An aspartate set in a helix marks the site addressed here on a bacterial DUF4160 domain-containing protein. Around it lie a glutamate and several nonpolar side chains, with a strand near the N-terminus alongside. The binder is a nanobody, numbered sequentially along its chain. Every structure and binding outcome below is a computational prediction, and none has been measured.

Target sequence: MPVILRFKGYRFFFYSNEGAPLEPAHIHIRGTDGEAKFWLTPEVLLARNDGFNARDLKELVGVVEENRKLLMEAWNDYFA

Starting nanobody: EVQLVESGGGLVQAGGSLRLSCVASGITISKKLIAWYRQPPGNERDWVATIIKEYITYADSVKGRFTVSRDNAKNTLYLQMNSLEPEDTATYYCWDLKNDIWGQGTLVTVSS

Predicted structure:
Amino acid sequence: MPVILRFKGYRFFFYSNEGAPLEPAHIHIRGTDGEAKFWLTPEVLLARNDGFNARDLKELVGVVEENRKLLMEAWNDYFA
Amino acid sequence: EVQLVESGGGLVQAGGSLRLSCVASGITISKKLIAWYRQPPGNERDWVATIIKEYITYADSVKGRFTVSRDNAKNTLYLQMNSLEPEDTATYYCWDLKNDIWGQGTLVTVSS
Repeated sequence: MPVILRFKGYRFFFYSNEGAPLEPAHIHIRGTDGEAKFWLTPEVLLARNDGFNARDLKELVGVVEENRKLLMEAWNDYFA
Repeated sequence: EVQLVESGGGLVQAGGSLRLSCVASGITISKKLIAWYRQPPGNERDWVATIIKEYITYADSVKGRFTVSRDNAKNTLYLQMNSLEPEDTATYYCWDLKNDIWGQGTLVTVSS
């Protein structure tokens, strides 16, 4: 479970066995209160939220958007 | 074989600077995601920074003090650490995402 970056107590990561079939590029975020999944392409969109409230999700969306290019390149490096 | 070797650690006084190196072999470091982590004594490894291509992101605790750079000709990643504080004391590692390979680490001790 490779962690690409952290923000506060949140971890931004990929599942290593994900991709049969390979999904569009995305990032998982885990924190104390839950886990979320965001699509990275064609734009940042929430795919799943399991436990985070709206305020935390809004903050997390901002971090994903700020790092979108880095996360896309990380995805391509890991799954290519 | 992918291999990462950190160096440049040592003893430095608070407020000082130190530059760490991570020399890679078996991969082309300019095209891979490489991260710096650190492990303070008695604690788990903690994320410091990530670089892939021209994109770099830092942990909040080191923003403005630490800078990642790369020398592609030497296949080497650098971590420039400025304004060092005792809480920066740790063994510093570089990590290759794709292969899940860690270096052996280099110890940085910041005295007050």

In the starting model, CDR1 meets that aspartate, target D77, through a salt bridge from K32 and a backbone hydrogen bond from L33. CDR2 lies along the target helix at N67, K69, L70 and E73. Framework residues Y37, D46 and W47 face target V3, L5 and R6, while CDR3 reaches target P2 and the C-terminal end. Each round mutates the baseline, the best design up to that point.

Round 1 makes W95F in CDR3, and predicted affinity is higher. W95 rests against target P2, whereas the smaller F95 keeps no lasting contact. Elsewhere, binder T50 now packs against target I4, L33 trades I4 for D77, and L97 and K98 lose their packing with target Y78 and D77, respectively. The smaller ring may let the interface settle differently, though the contacts do not clearly explain the gain. W95F enters the baseline.

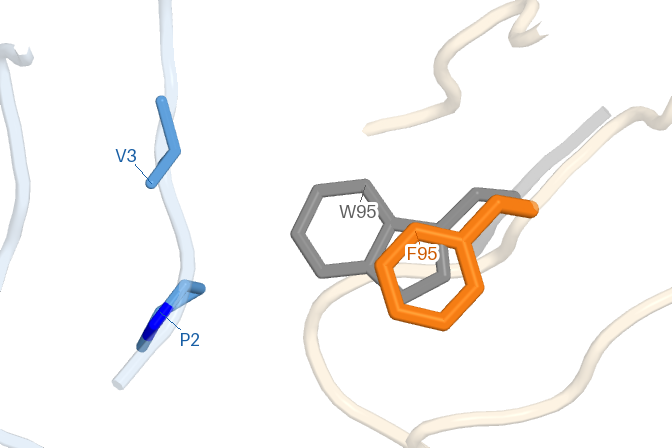
W95F near target P2 and V3, with the old side chain gray, the new one orange and target residues blue. Here and below, any dashes link polar atoms that lie close in one sampled model; the text follows the consensus of the predictions, so the two can differ.

Round 2 combines Y55P/T57D/K98A, and the modelled interaction gets much weaker, with no reliable binding pose. In the baseline, CDR2 residue Y55 covers target K69, L70 and E73, T57 sits against target L5 and L70, and CDR3 residue K98 lies along target Y78. Proline and alanine give up contact surface, and aspartate brings a charge to two leucines. Any of these could be responsible, and none is kept.

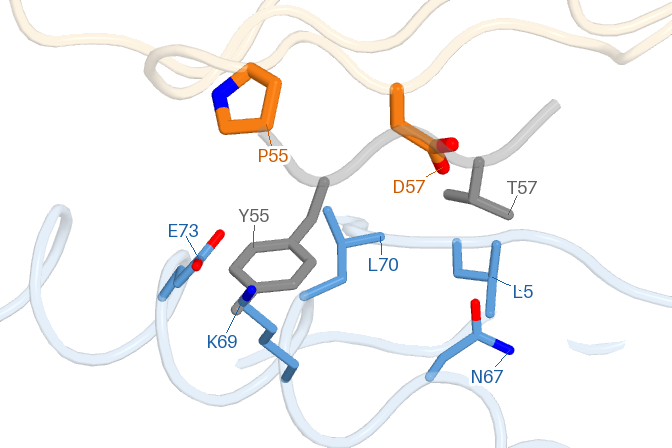
T57D and Y55P with target L5, N67, K69, L70 and E73.

Round 3 tests Y55I alone, which is expected to reduce affinity sharply. The variant cannot be placed on the target with confidence. Isoleucine is hydrophobic, but it is shorter and branched, and probably cannot span target K69, L70 and E73 as a flat aromatic ring does. Y55 stays.

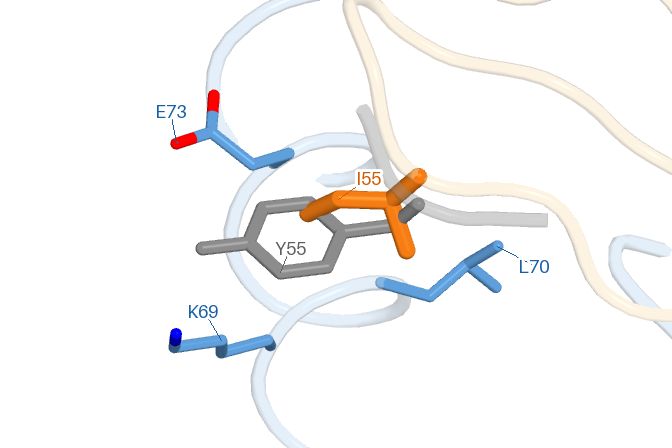
Y55I beside target K69, L70 and E73.

In round 4, L33I/K53D/T57L comes out far behind in the prediction and is dropped. Its binding mode is uncertain. K53 in CDR2 forms a salt bridge with target E73, so an aspartate would replace attraction with repulsion. The other mutations reshape the side chains that fit against target A74 and D77 (L33) and target L5 and L70 (T57). The charge reversal is a plausible cause, but it is not isolated.

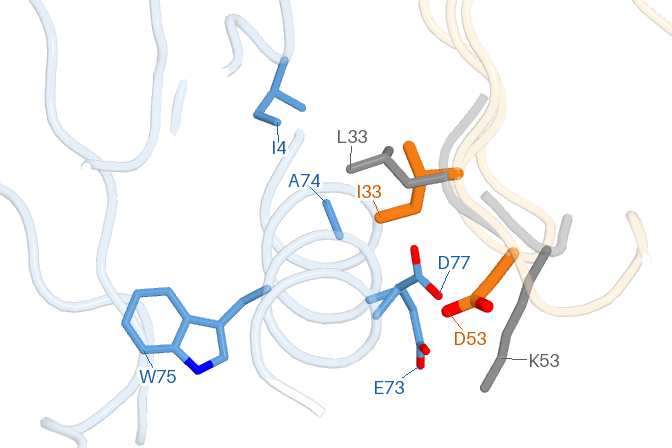
L33I and K53D, superimposed on the baseline pose, with target I4, E73, A74, W75 and D77.

Round 5 introduces K32R/I52R/Y55K, and predicted affinity is much lower. No dependable complex emerges. Arginine could in principle preserve the salt bridge from position 32 to target D77. However, I52 and Y55 both cover target L70, and long, charged replacements would likely shield this leucine poorly, despite the acidic residues nearby. The baseline is unchanged.

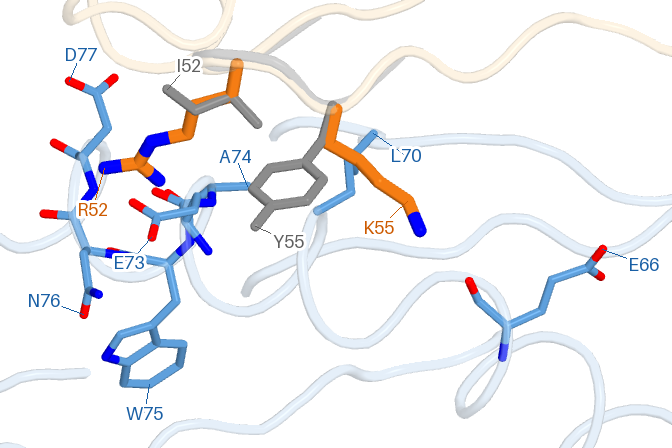
I52R and Y55K, overlaid on the baseline pose, near target E66, L70, E73, A74, W75, N76 and D77.

With K98Y in round 6, the modelled interaction becomes far weaker, and the pose is no longer well defined. K98 hydrogen-bonds to the backbone of target D77 and lies against Y78. A rigid, neutral ring presumably cannot reproduce what the flexible, positive lysine does at this acidic end of the helix. The lysine is retained.

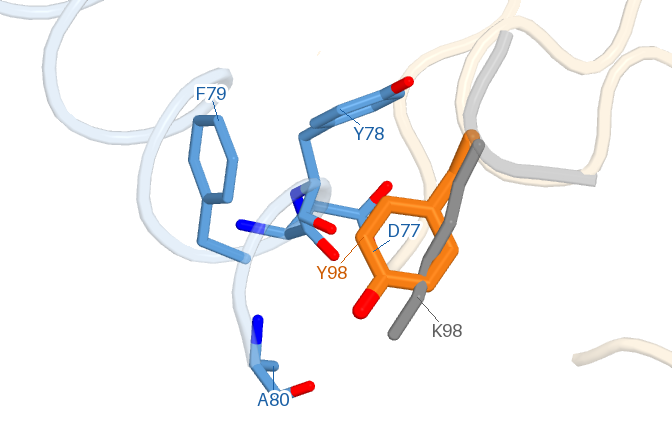
K98Y, placed on the baseline pose, with target D77, Y78, F79 and A80.

Round 7 makes the single mutation L33F, which is expected to reduce affinity greatly. The model finds no convincing placement. L33 fits against target A74 and D77 while its backbone hydrogen-bonds to D77. Phenylalanine is also nonpolar, so size or shape is the likely problem, with the ring perhaps holding CDR1 away from the helix. L33 stays.

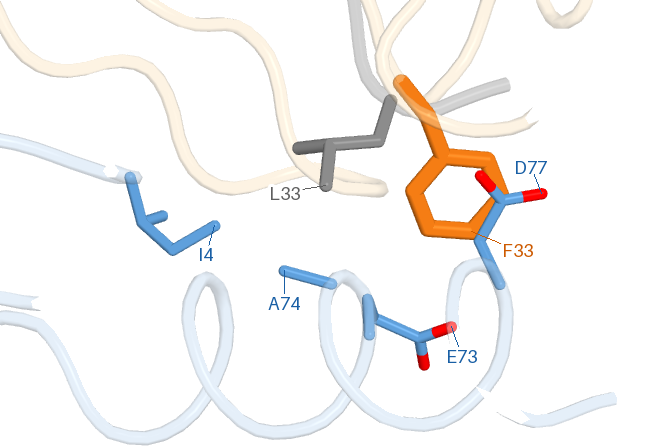
L33F on the baseline pose, next to target I4, E73, A74 and D77.

Round 8 applies I52D/K53R/L97R, and the variant falls far behind in the prediction, without a trustworthy pose. I52 contacts target L70, E73 and D77, so aspartate would sit between two like charges. L97 in CDR3 touches target P2 and I4, which offer arginine no charged partner. K53R preserves its charge, but its own effect is unknown. All three are discarded.

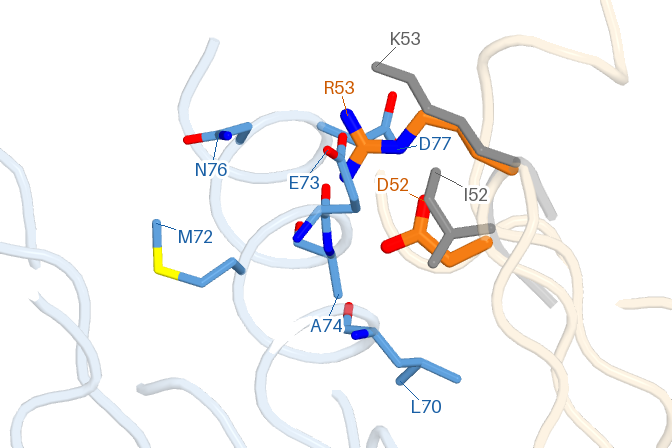
I52D and K53R, superimposed on the baseline pose, with target L70, M72, E73, A74, N76 and D77.

Round 9 brings together I52V/Y55W/L97V, which is expected to enhance affinity. V52 keeps target L70 and E73 and now touches A74 instead of D77, a better chemical match for a nonpolar side chain. W55 covers the same target K69, L70 and E73 with a broader ring. V97 keeps target P2 but loses I4. The salt bridge from binder D46 to target R6 also disappears, as does T50's packing on target I4. A closer fit to the helix may outweigh these losses, though no single mutation can be credited. All three join the baseline.

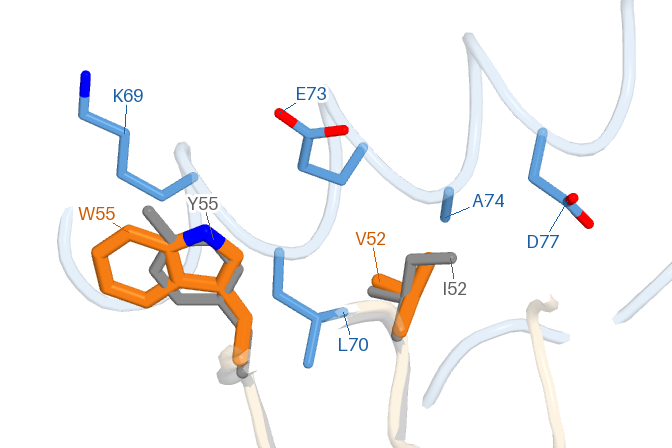
I52V and Y55W against target K69, L70, E73, A74 and D77.

For K53R/T57L/V97Y in round 10, predicted affinity is far lower and the binding geometry is unresolved. Each mutation enlarges a contact residue: K53 pairs with target E73, V97 touches target P2, and T57 packs against target L5 and L70 while hydrogen-bonding to N67. Crowding is possible at any of these places, and leucine cannot make the hydrogen bond. The baseline stands.

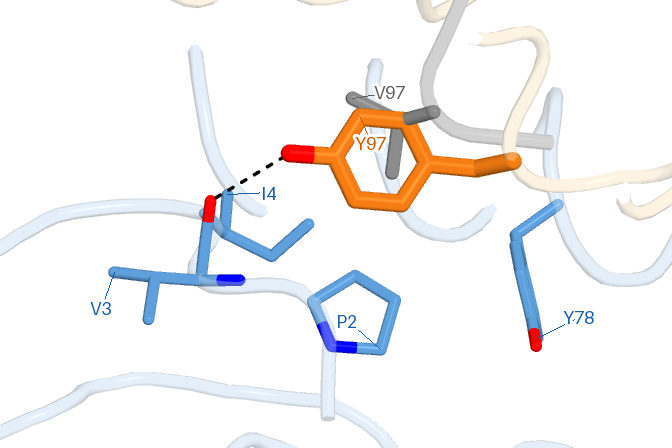
V97Y near target P2, V3, I4 and Y78.

Round 11 tries T50I/K53P/V97P, and the modelled interaction weakens greatly, leaving no credible pose. T50 in CDR2 hydrogen-bonds to the backbone of target I4, and isoleucine has no hydroxyl to offer that strand. K53P removes the charge that pairs with target E73, and both prolines could distort their loops. These effects cannot be separated, and the set is rejected.

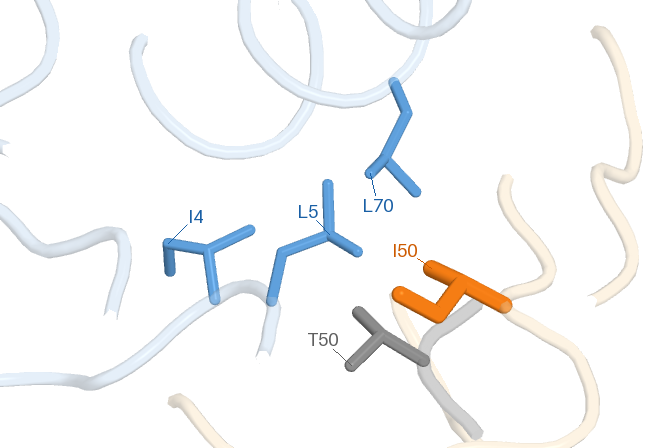
T50I with target I4, L5 and L70.

In round 12, T28I/I34M/T57V comes out ahead in the prediction. Positions 28 and 34 in CDR1 make no persistent target contact before or after. V57 gives up the hydrogen bond to target N67 but stays against L5 and L70, and binder T50 regains its packing on target I4. Valine has threonine's shape with a methyl in place of the hydroxyl, which plausibly suits the two leucines. Indirect effects from CDR1 may also contribute. All three mutations are carried forward.

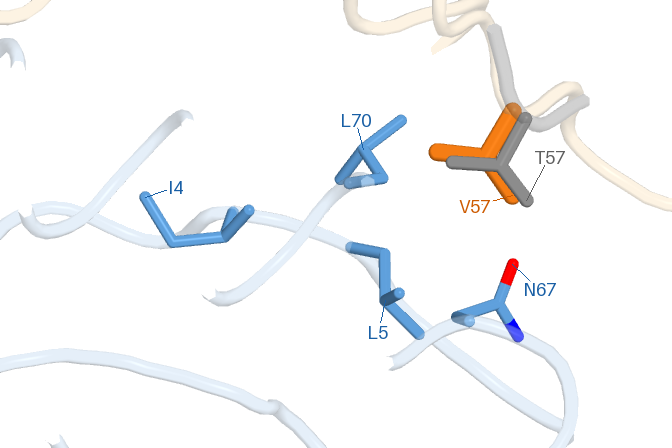
T57V with target I4, L5, N67 and L70.

Round 13 makes K31R/L33D/V57T, and a large reduction in affinity is expected. The variant has no well-supported pose. K31 in CDR1 only grazes target D77, and threonine at 57 was compatible with earlier baselines. Suspicion therefore falls mainly on L33D, which would put a carboxylate beside target D77 and remove the nonpolar contact with A74. None of these is adopted.

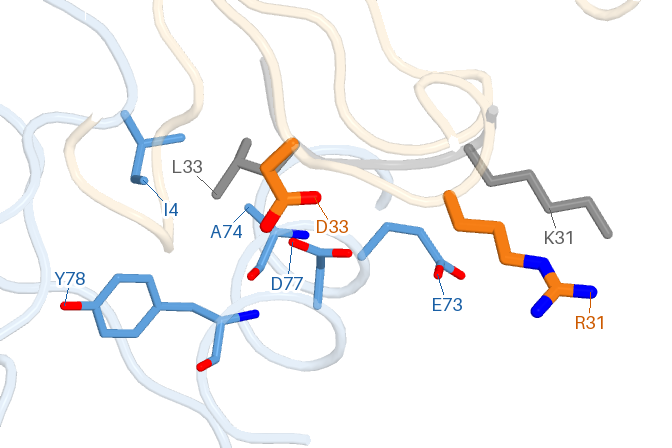
L33D and K31R, overlaid on the baseline pose, with target I4, E73, A74, D77 and Y78.

Round 14 tests K32Y/K53G/V97L, which ends up well behind the baseline in the prediction, with an uncertain pose. By now K32 only brushes target D77, and V97 has just slight contact with target P2 and Y78. Glycine at 53 removes both the packing and the salt bridge with target E73, making it the most evident suspect, although the other two may contribute. The baseline is kept.

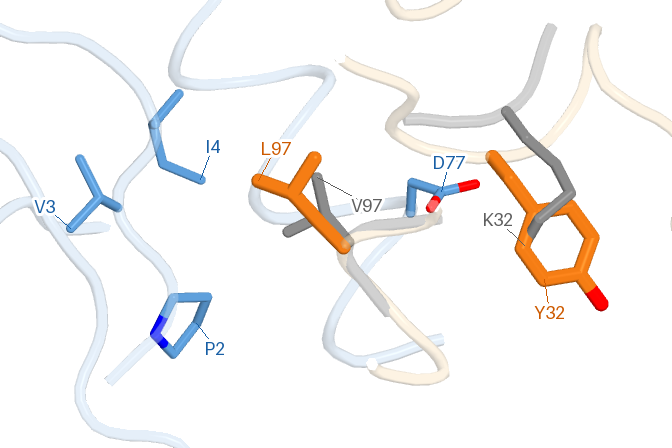
V97L and K32Y, placed on the baseline pose, near target P2, V3, I4 and D77.

With V52F/W55Y/V97L in round 15, predicted affinity drops steeply and no pose is convincing. Two of the mutations restore starting residues that worked in earlier models. The new element is phenylalanine at 52, where valine nestles against target L70, E73 and A74. A ring may be too bulky there, although undoing the other two changes could add to the loss. The mutations are set aside.

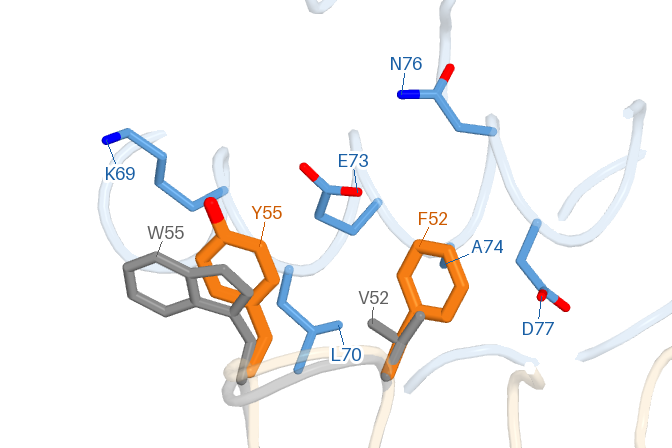
V52F and W55Y on the baseline pose, with target K69, L70, E73, A74, N76 and D77.

Round 16 introduces K32Q/L33M/V57S, and the modelled interaction is much weaker, again lacking a reliable pose. Glutamine removes a positive charge near target D77, methionine alters the fit against target A74 and D77, and serine offers little surface to target L5 and L70. Several modest losses may add up, and the baseline does not change.

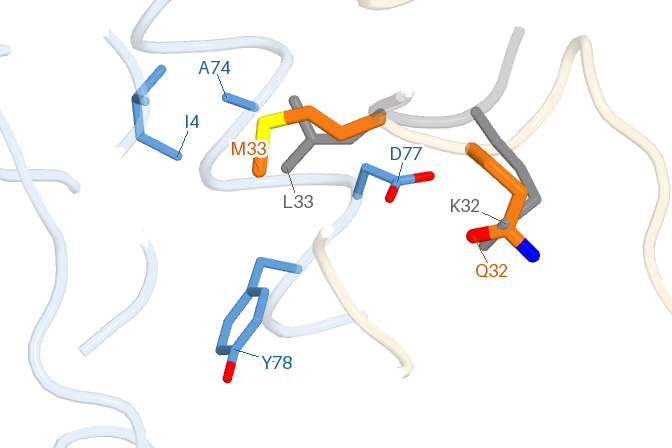
L33M and K32Q, superimposed on the baseline pose, with target I4, A74, D77 and Y78.

The best design overall comes from round 12 and carries T28I/I34M/I52V/Y55W/T57V/W95F/L97V. It is far ahead of the starting nanobody in the prediction, and its interface is modelled with confidence.

Final nanobody: EVQLVESGGGLVQAGGSLRLSCVASGIIISKKLMAWYRQPPGNERDWVATIVKEWIVYADSVKGRFTVSRDNAKNTLYLQMNSLEPEDTATYYCFDVKNDIWGQGTLVTVSS

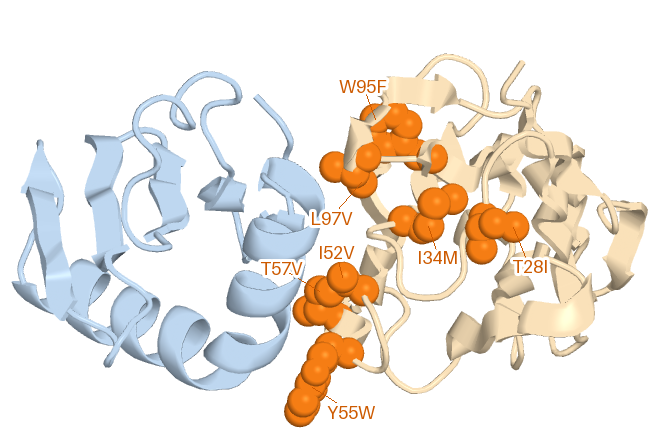
The final complex, with the target pale blue, the binder pale orange and side chains that differ from the start as orange spheres.

For this target, the predictions favor a closely fitted, largely nonpolar CDR2 surface over target L70 and its neighbours. The preferred design has compact valines at binder positions 52 and 57 and a broad aromatic side chain at 55, here tryptophan, spanning target K69, L70 and E73. Binder W47 lies against target L5 and R6, and T50 hydrogen-bonds to the backbone of target I4. On the acidic part of the helix, binder L33 fits against target A74 and D77, K53 pairs with target E73, and K98 engages the target's D77 backbone and Y78.

The clearest changes to avoid, each tested alone, are Y55I, L33F and K98Y. Evidence from combined mutations is less certain, but it argues against acidic residues facing target E73 or D77, charges over target L70, added bulk at binder position 52 and loss of lysine 53. The hydrogen bond to target N67 and the salt bridge to target R6 appear dispensable, since predicted affinity rises in the rounds that lose them.